A tryptophan on a short strand near the N terminus is the landmark of this site on a bacterial RelE/ParE family toxin, part of a type II toxin-antitoxin system. Most of the remaining site is helical, and the binder is a 123-residue nanobody. All structures and outcomes here come from computation, with nothing measured by experiment.

Target sequence: MKVLWHGEARAEANAATAFYNEKQPGLAQRFLDDLEEALRRIRRHPQAYRQMDGEIRKCRVAHFPYGVIYRVRPDFIEVIAVMHLRRSPGYWEQRA

Starting nanobody: QLQLVETGGGLVKPGGSLRLSCVVSGFTDDLYGPAWVRQAPGKELEWVSSIDYDGSSKYYEDSVKGRFTISTDNAKNTLYLQMSSLKPEDTAVYYCARAHIFNGKVLISSKHWGQGTQVTVSS

Backbone model:
């Protein structure tokens, strides 16, 4: 099952990557690796993670204060946001 | 699991050509694109070439531009590096890897590397 990203979700992932790249060597790579693992867990078990609102679900990125906000469509997984966990939920609702 | 297997290395004279292949198996990923990296004897790993995660752009380090061509064959799940006009400085172990390109920077994934294939350019 393929993964499709909202443009704003990709921008959030890139912004987080840039932030960690400025903090210390190797940290951005670790963030990307843990984000990849979160996506792999979602692909393996699309409906295993907590429903937030309607069909929308969240899978945490290990070791980082981020979650992947996603929805399962018939033929693909829709990544709605890569959300910093201190933000208020729902800011991404107009993307759905 | 993602598996990366390189072939195509060998001994070649300066000015010669080689084509490296990497068979890739695993899930499609929107974070990393396919890449080649190399390590010359006694030197650090050096990024050589990448394709963006969506296939939209190809990138080369300056010393190989115009001589090396990265490509994929999606039907065979294979990444290629066509190397032409080879120089002794290209002597290295070449690895199939994965890279993320953002804001003009290259981040090489520390996971899922091939075993490497030796390229030796010598008279």
């Amino acid at each position: 099952m393929k993964v499709l990203w909202h443009g704003e979700a990709r921008a959030e992932a890139n912004a987080a990557t840039a932030f960690y790249n400025e903090k210390q060597p190797g940290l951005a790579q670790r963030f990307l690796d843990d984000l990849e693992e979160a996506l792999r867990r979602i692909r393996r078990h699309p409906q295993a993670y907590r429903q937030m609102d309607g069909e929308i679900r969240k899978c945490r990125v290990a070791h980082f204060p981020y979650g992947v906000i996603y929805r399962v469509r018939p033929d693909f997984i829709e990544v709605i946001a890569v959300m910093h966990l201190r933000r208020s939920p729902g800011y991404w609702e107009q993307r759905a | 699991q993602l598996q990366l297997v390189e072939t195509g290395g060998g001994l070649v004279k300066p000015g010669g050509s080689l084509r490296l292949s990497c068979v890739v198996s695993g899930f499609t990923d929107d974070l990393y694109g396919p890449a080649w990296v190399r390590q010359a004897p006694g030197k650090e790993l050096e990024w050589v070439s990448s394709i963006d995660y969506d296939g939209s752009s190809k990138y080369y380090e300056d010393s190989v531009k115009g001589r090396f061509t990265i490509s994929t064959d999606n039907a065979k799940n294979t990444l290629y590096l066509q190397m032409s006009s080879l120089k002794p400085e290209d002597t290295a172990v070449y690895y199939c890897a994965r890279a993320h390109i953002f804001n003009g920077k290259v981040l090489i994934s520390s996971k899922h590397w091939g075993q490497g294939t030796q390229v030796t350019v010598s008279s």

Numbering runs sequentially along each chain and follows no antibody scheme. At the start, CDR1 residues D30 and L31 lie against that tryptophan, target W5, while Y53 in CDR2 hydrogen-bonds to target R10. In CDR3, F102 covers target T17, A18 and N21, L107 rests on target Q29 and L32, and R98 forms a salt bridge with target E36. Each round mutates the working design, meaning the best one so far.

In round 1, predicted binding after R98G/L107F/I108N deteriorates sharply, and the starting design stays. The variant cannot be placed reliably on the target, so its contacts are unknown. Glycine cannot supply the salt bridge from binder R98 to target E36, a plausible cost, although the bulkier ring at 107 and the polar residue at 108 may also contribute.

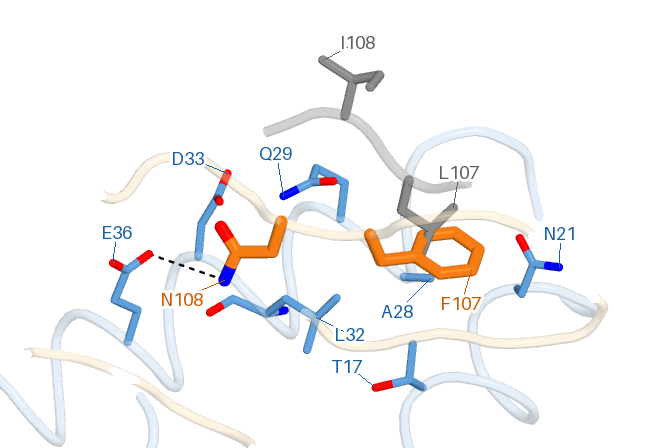
L107F and I108N near target Q29, L32 and D33, with old side chains in gray, new ones in orange and target residues in blue. Dashes in these pictures mark polar contacts in a single prediction; only those that persist from model to model count as bonds in the text.

Following T28Y/N103F in round 2, the nanobody is expected to bind more tightly, and both mutations are kept. Binder N103 only grazes target A18, whereas F103 lies across N14, A15 and A18. Alanines leave a shallow nonpolar surface on a helix, which should suit a flat ring. Binder Y28 has no stable contact yet, so F103 is the likelier contributor, though neither is tested alone.

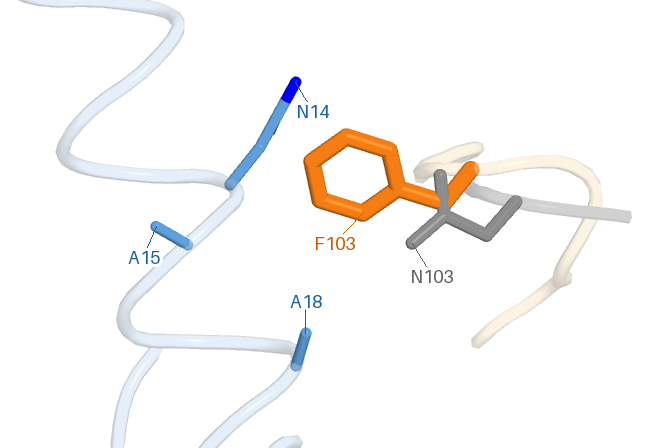
N103F beside target N14, A15 and A18.

For round 3, the calculations indicate that I108S/S110T strongly disfavors complex formation, and the pair is dropped. No dependable bound arrangement emerges. Beforehand, both binder residues only brush target Q29, with S110 also near D33, so the contacts do not explain a loss this large.

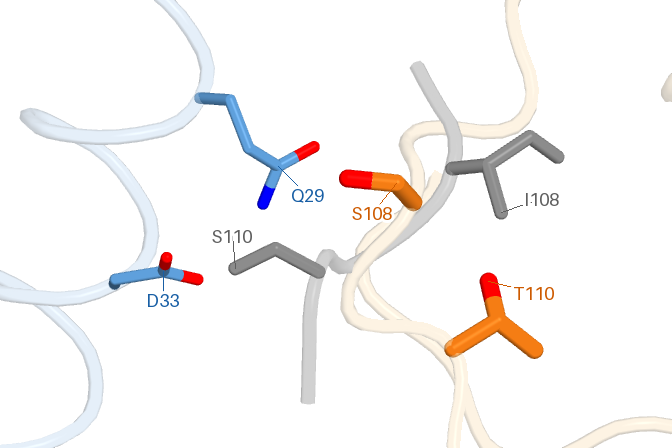
I108S and S110T with target Q29 and D33.

Modelled binding deteriorates after L31M/F103M in round 4, leaving the working design unchanged. Binder L31 sits among target W5, L32, L35 and E36; methionine keeps W5 but otherwise turns toward R10 and A13. Binder M103 reaches only target A18, giving up N14 and A15. Flexible methionine may fit these surfaces less snugly than the branched chain and ring it replaces.

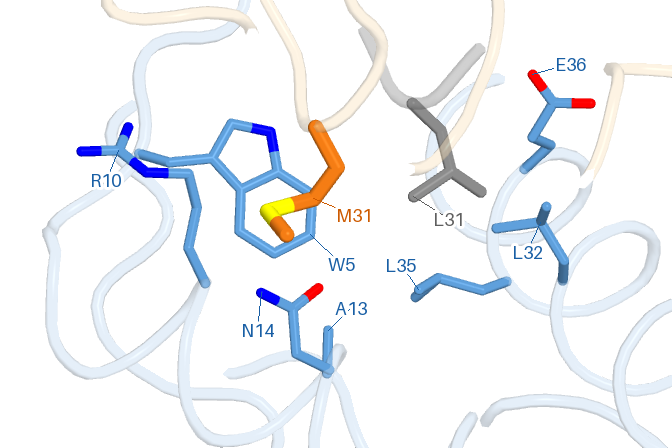
L31M among target W5, R10, A13, L32, L35 and E36.

With Y32F/S110N in round 5, the nanobody is predicted to bind more tightly, and this becomes the working design. Binder F32 still rests on target L32 and E36 but lacks the hydroxyl that bonded to D33. Binder N110, longer than serine, now makes a hydrogen bond to that aspartate. The nanobody also shifts: its Y28 pairs backbone to backbone with target V3, and its D29 moves away from the like-charged target E36. These changes may outweigh a lost salt bridge between binder D30 and target R43.

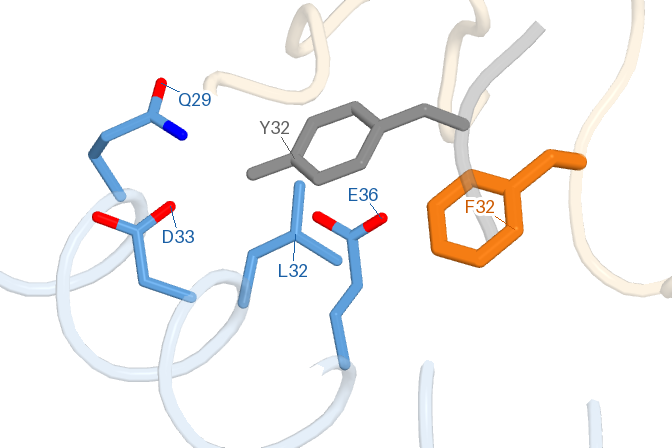
Y32F with target Q29, L32, D33 and E36.

In round 6, F27P/D30K/F32Y is calculated to work heavily against complex formation and is discarded. The variant has no trustworthy placement. In the working design, binder D30 bonds to the backbone of target V3 and W5 and forms a salt bridge with R10, so lysine would probably face repulsion. Proline also removes the binder ring that lies on target R43 and may distort CDR1.

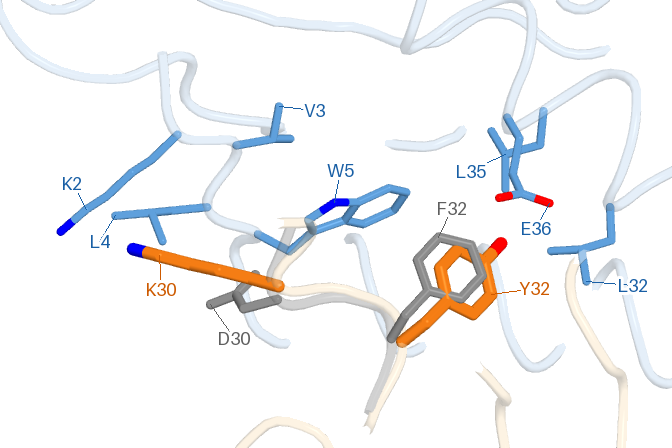
D30K and F32Y laid onto the earlier design's pose, near target V3, W5, L32 and E36.

Computed binding after Y28I/D29N/F102Y in round 7 falls steeply, so none of the three is kept. Binder I28 leaves target K2, V3 and L4, N29 trades V3 and W5 for E36 and L39, and binder D30 loses its backbone pairing with V3. Binder Y102 stays on its helix and adds a hydrogen bond to target N21. The damage therefore seems to lie in CDR1 slipping off the strand.

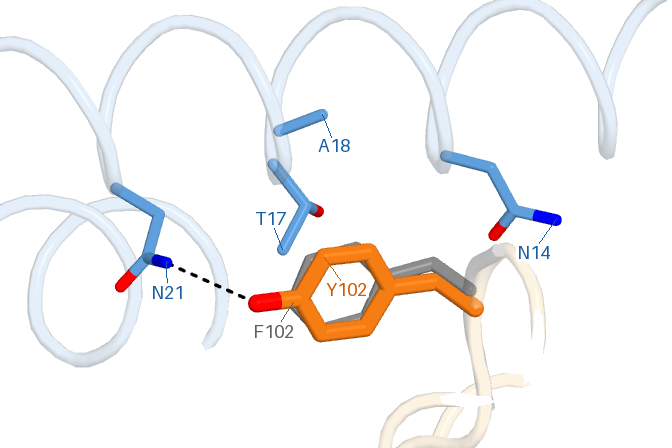
F102Y against target N14, T17, A18 and N21.

Following Y28T/F103N/K105R in round 8, weaker binding is expected, and the working design stands. The first two mutations restore starting residues: binder T28 loses hold of target K2, V3 and L4, and N103 merely skims target A18. Binder residue 105 is marginal to target N21 as either lysine or arginine, which points to the missing rings as the likelier cause.

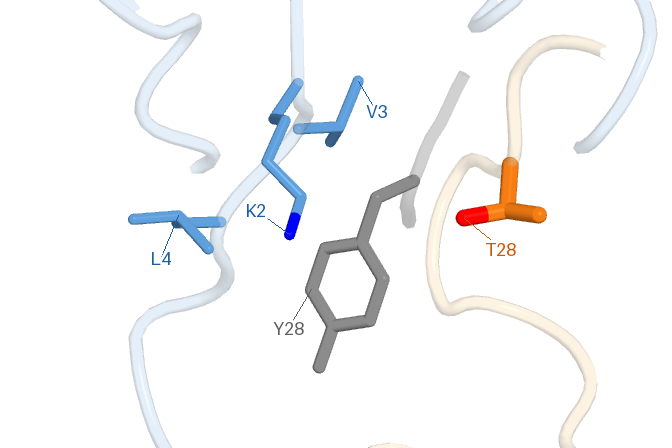
Y28T beside target K2, V3 and L4.

The calculations for round 9 indicate that Y28F/F103W disfavors the complex, and it is set aside. Binder F28 lacks only a hydroxyl, yet it makes no lasting contact, and neighbouring D29 and D30 lose hydrogen bonds to the target strand. Binder W103 covers target A15 and A18 in place of N14 and A18. Simply keeping both positions aromatic appears insufficient.

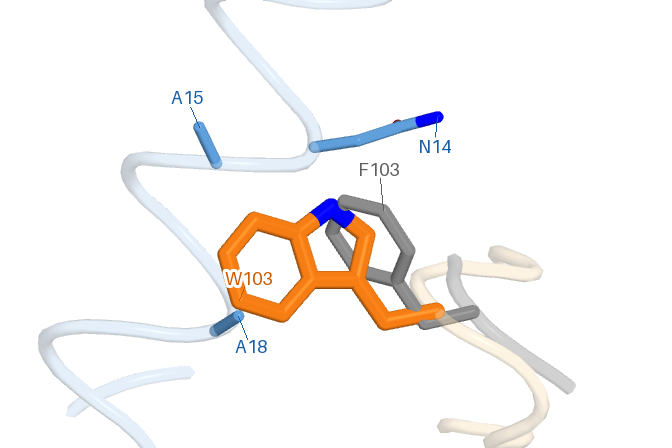
F103W with target N14, A15 and A18.

In round 10, predicted binding declines after D29G/F32L, and neither mutation is retained. Glycine gives up the contact with target V3 and the hydrogen bond to W5. The new binder leucine scarcely reaches target E36, whereas phenylalanine lay against both target L32 and E36. The nanobody shifts and its Y28 and D30 lose their backbone bonds to target V3, suggesting that the replaced side chains help hold CDR1 in register.

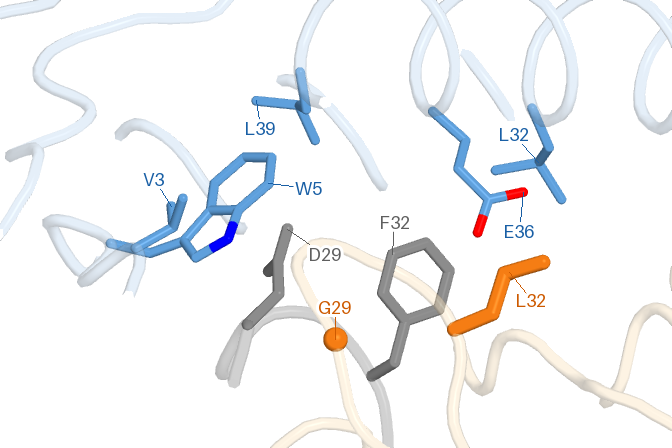
D29G and F32L with target V3, W5, L32, E36 and L39.

Following P34N/F102Y/K105R in round 11, the nanobody is predicted to bind far more tightly, and all three enter the working design. Direct contacts explain little: binder residue 34 has no steady partner before or after, R105 remains peripheral, and Y102 keeps target N14, T17 and A18 while losing N21. Elsewhere, binder L31 gains target A13 and F32 gains target L39, although binder R98 now nears the like-charged target R43. Replacing proline may let CDR1 settle better, but no variant isolates that effect.

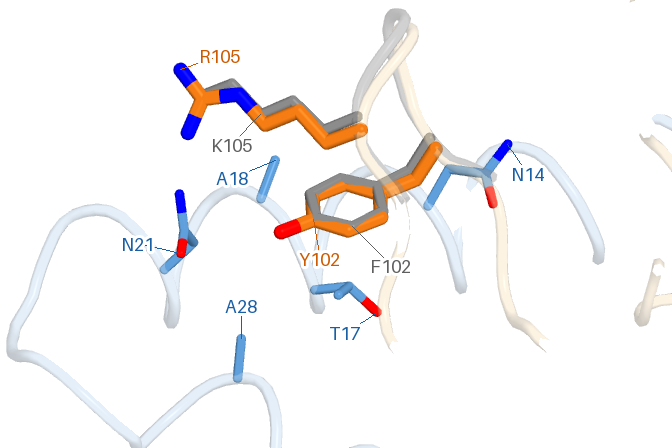
F102Y and K105R near target N14, T17, A18 and N21.

In round 12, the calculations show Y28T/F103N strongly disfavoring complex formation, so both rings stay. Binder T28 makes only glancing contact with the target strand and loses the backbone bond to V3, while N103 no longer covers target N14 and A18. This echoes round 8 without an accompanying mutation at 105, supporting Y28 and F103 as a pair.

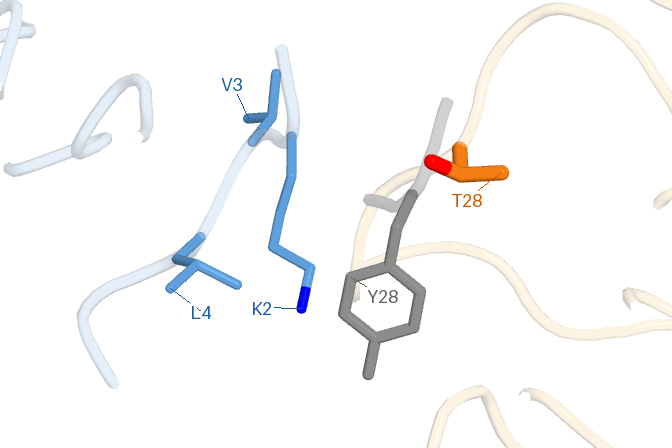
Y28T with target K2, V3 and L4.

Modelled binding after I101V/F103W/N110D in round 13 is much poorer, and the variant is dropped. Binder N110 hydrogen-bonds to target D33, whereas aspartate, similar in shape, sets a negative charge against it. Repulsion is a reasonable explanation, since binder W103 still covers target N14, A15 and A18 and I101 had little contact to lose, but the three effects are not separated.

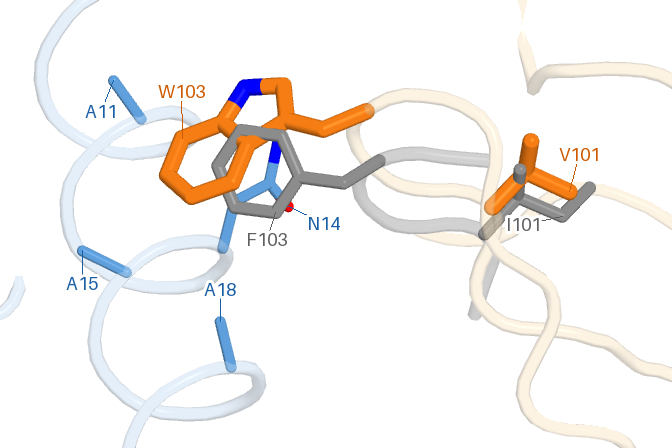
F103W and I101V near target A11, N14, A15 and A18.

With R105A/I108R/S109G in round 14, the nanobody is expected to bind far less tightly, and the working design is unchanged. The model finds no reliable complex. Beforehand, the backbone of binder I108 bonds to target Q29 and S109 bonds to target E36. Losing the serine hydroxyl, loosening the backbone and putting a charge in place of isoleucine could each unsettle this stretch of CDR3.

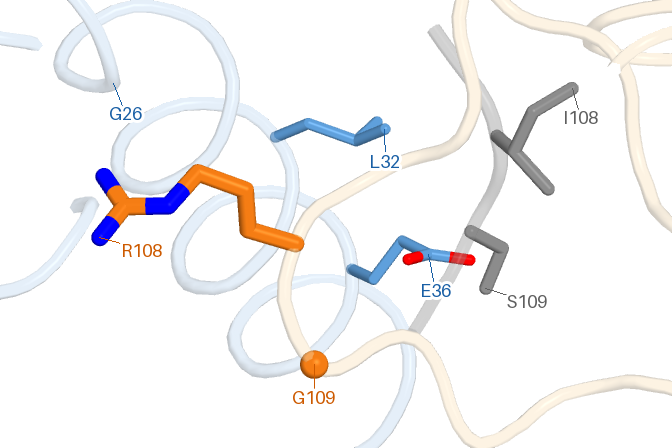
I108R and S109G laid onto the earlier design's pose, with target G26, L32 and E36.

For round 15, the calculations indicate that I101N/N110T disfavors binding, and it is not adopted. Binder T110 preserves the hydrogen bond to target D33 and adds contact with Q29, while residue 101 only grazes target N14 in either form. The contacts offer no clear reason for the decline.

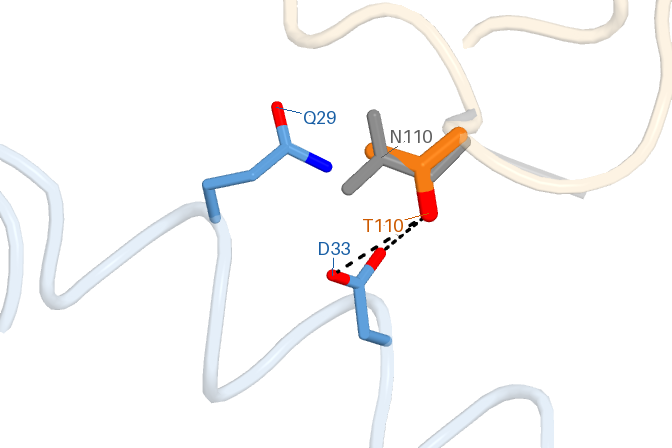
N110T beside target Q29 and D33.

In round 16, predicted binding deteriorates greatly after Y28F/D30Y, and the pair is rejected. Binder Y30 lies on target K2 and V3 and keeps a backbone hydrogen bond to R10, but loses the salt bridge and the bonds to the strand. Binder F28 also lets go of the V3 backbone. Added bulk seems a poor substitute for this charged and hydrogen-bonded network.

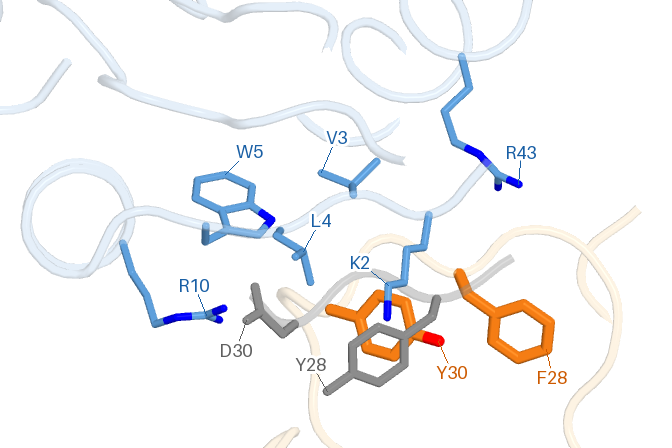
D30Y and Y28F with target K2, V3, W5, R10 and R43.

Following F103N/N110T in round 17, much weaker binding is predicted, so the working design holds. Binder T110 makes the same contacts as in round 15, while N103 gives up the packing on target N14 and A18. The larger loss here suggests that the ring at 103 matters, though the two rounds also differ at 101.

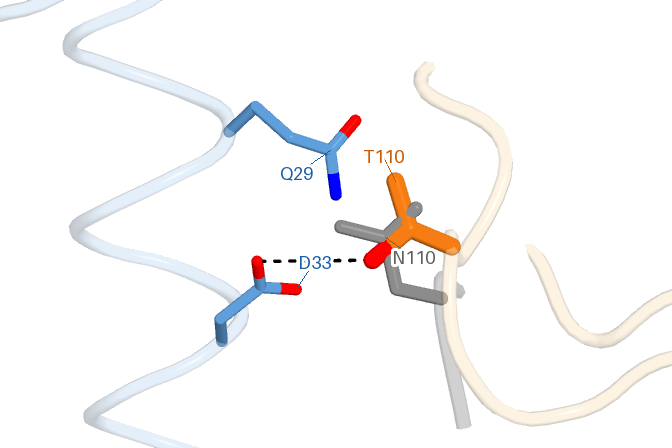
N110T with target Q29 and D33.

In round 18, Y28I/F103N is calculated to disfavor the complex strongly and is not carried forward. Binder I28 retains target K2 and the backbone bond to V3 but loses L4, and N103 again hardly reaches target A18. Backbone pairing at 28 is apparently not enough when both rings are gone.

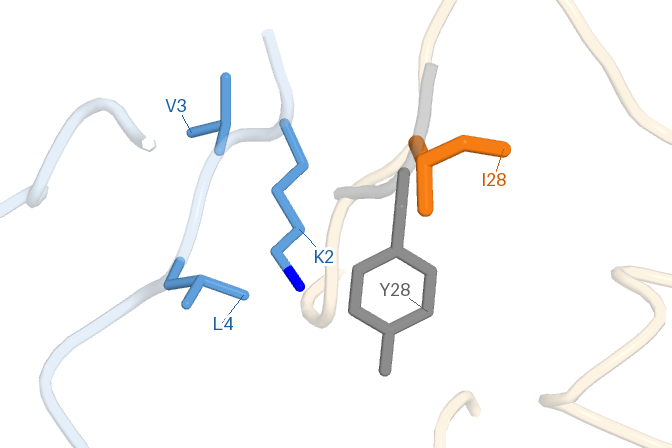
Y28I beside target K2, V3 and L4.

The best design overall is the one from round 11. It carries T28Y/Y32F/P34N/F102Y/N103F/K105R/S110N and is predicted to bind far better than the start, with a confidently modelled interface.

Final nanobody: QLQLVETGGGLVKPGGSLRLSCVVSGFYDDLFGNAWVRQAPGKELEWVSSIDYDGSSKYYEDSVKGRFTISTDNAKNTLYLQMSSLKPEDTAVYYCARAHIYFGRVLISNKHWGQGTQVTVSS

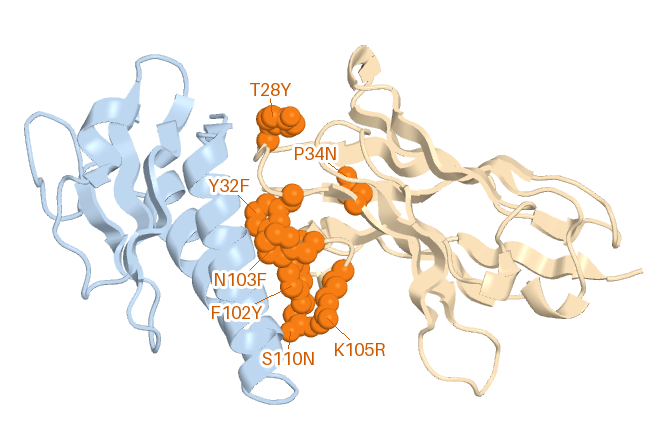
The whole final complex, with the target in pale blue, the binder in pale orange and side chains that differ from the start as orange spheres.

The predictions favor a binder whose CDR1 runs along the target's N-terminal strand. That means tyrosine at 28 against target K2 and L4, aspartate at 29 bonded to W5, and aspartate at 30 paired with the V3 backbone and the charge of R10. Next to them, leucine at binder position 31 covers target W5 and A13, and phenylalanine at 32 covers target L32, E36 and L39.

On the helices, the predictions favor binder Y102 and F103 over the shallow patch around target N14 and A18, with L107 on target L32. The acidic target residues are met by positive charges or neutral hydrogen-bond donors: binder R98 and S109 at E36, N110 at D33, and K111 at E37. Binder N34, Y102 and R105 are supported only as a set.

Changes to avoid include those that pull CDR1 off the strand, replace F103, or set like charges together at binder positions 30 and 110. Binder I108 also seems worth preserving despite its sparse contacts, since every variant that replaces it lacks a reliable complex. Because all mutations come in groups, each single-position preference remains an inference.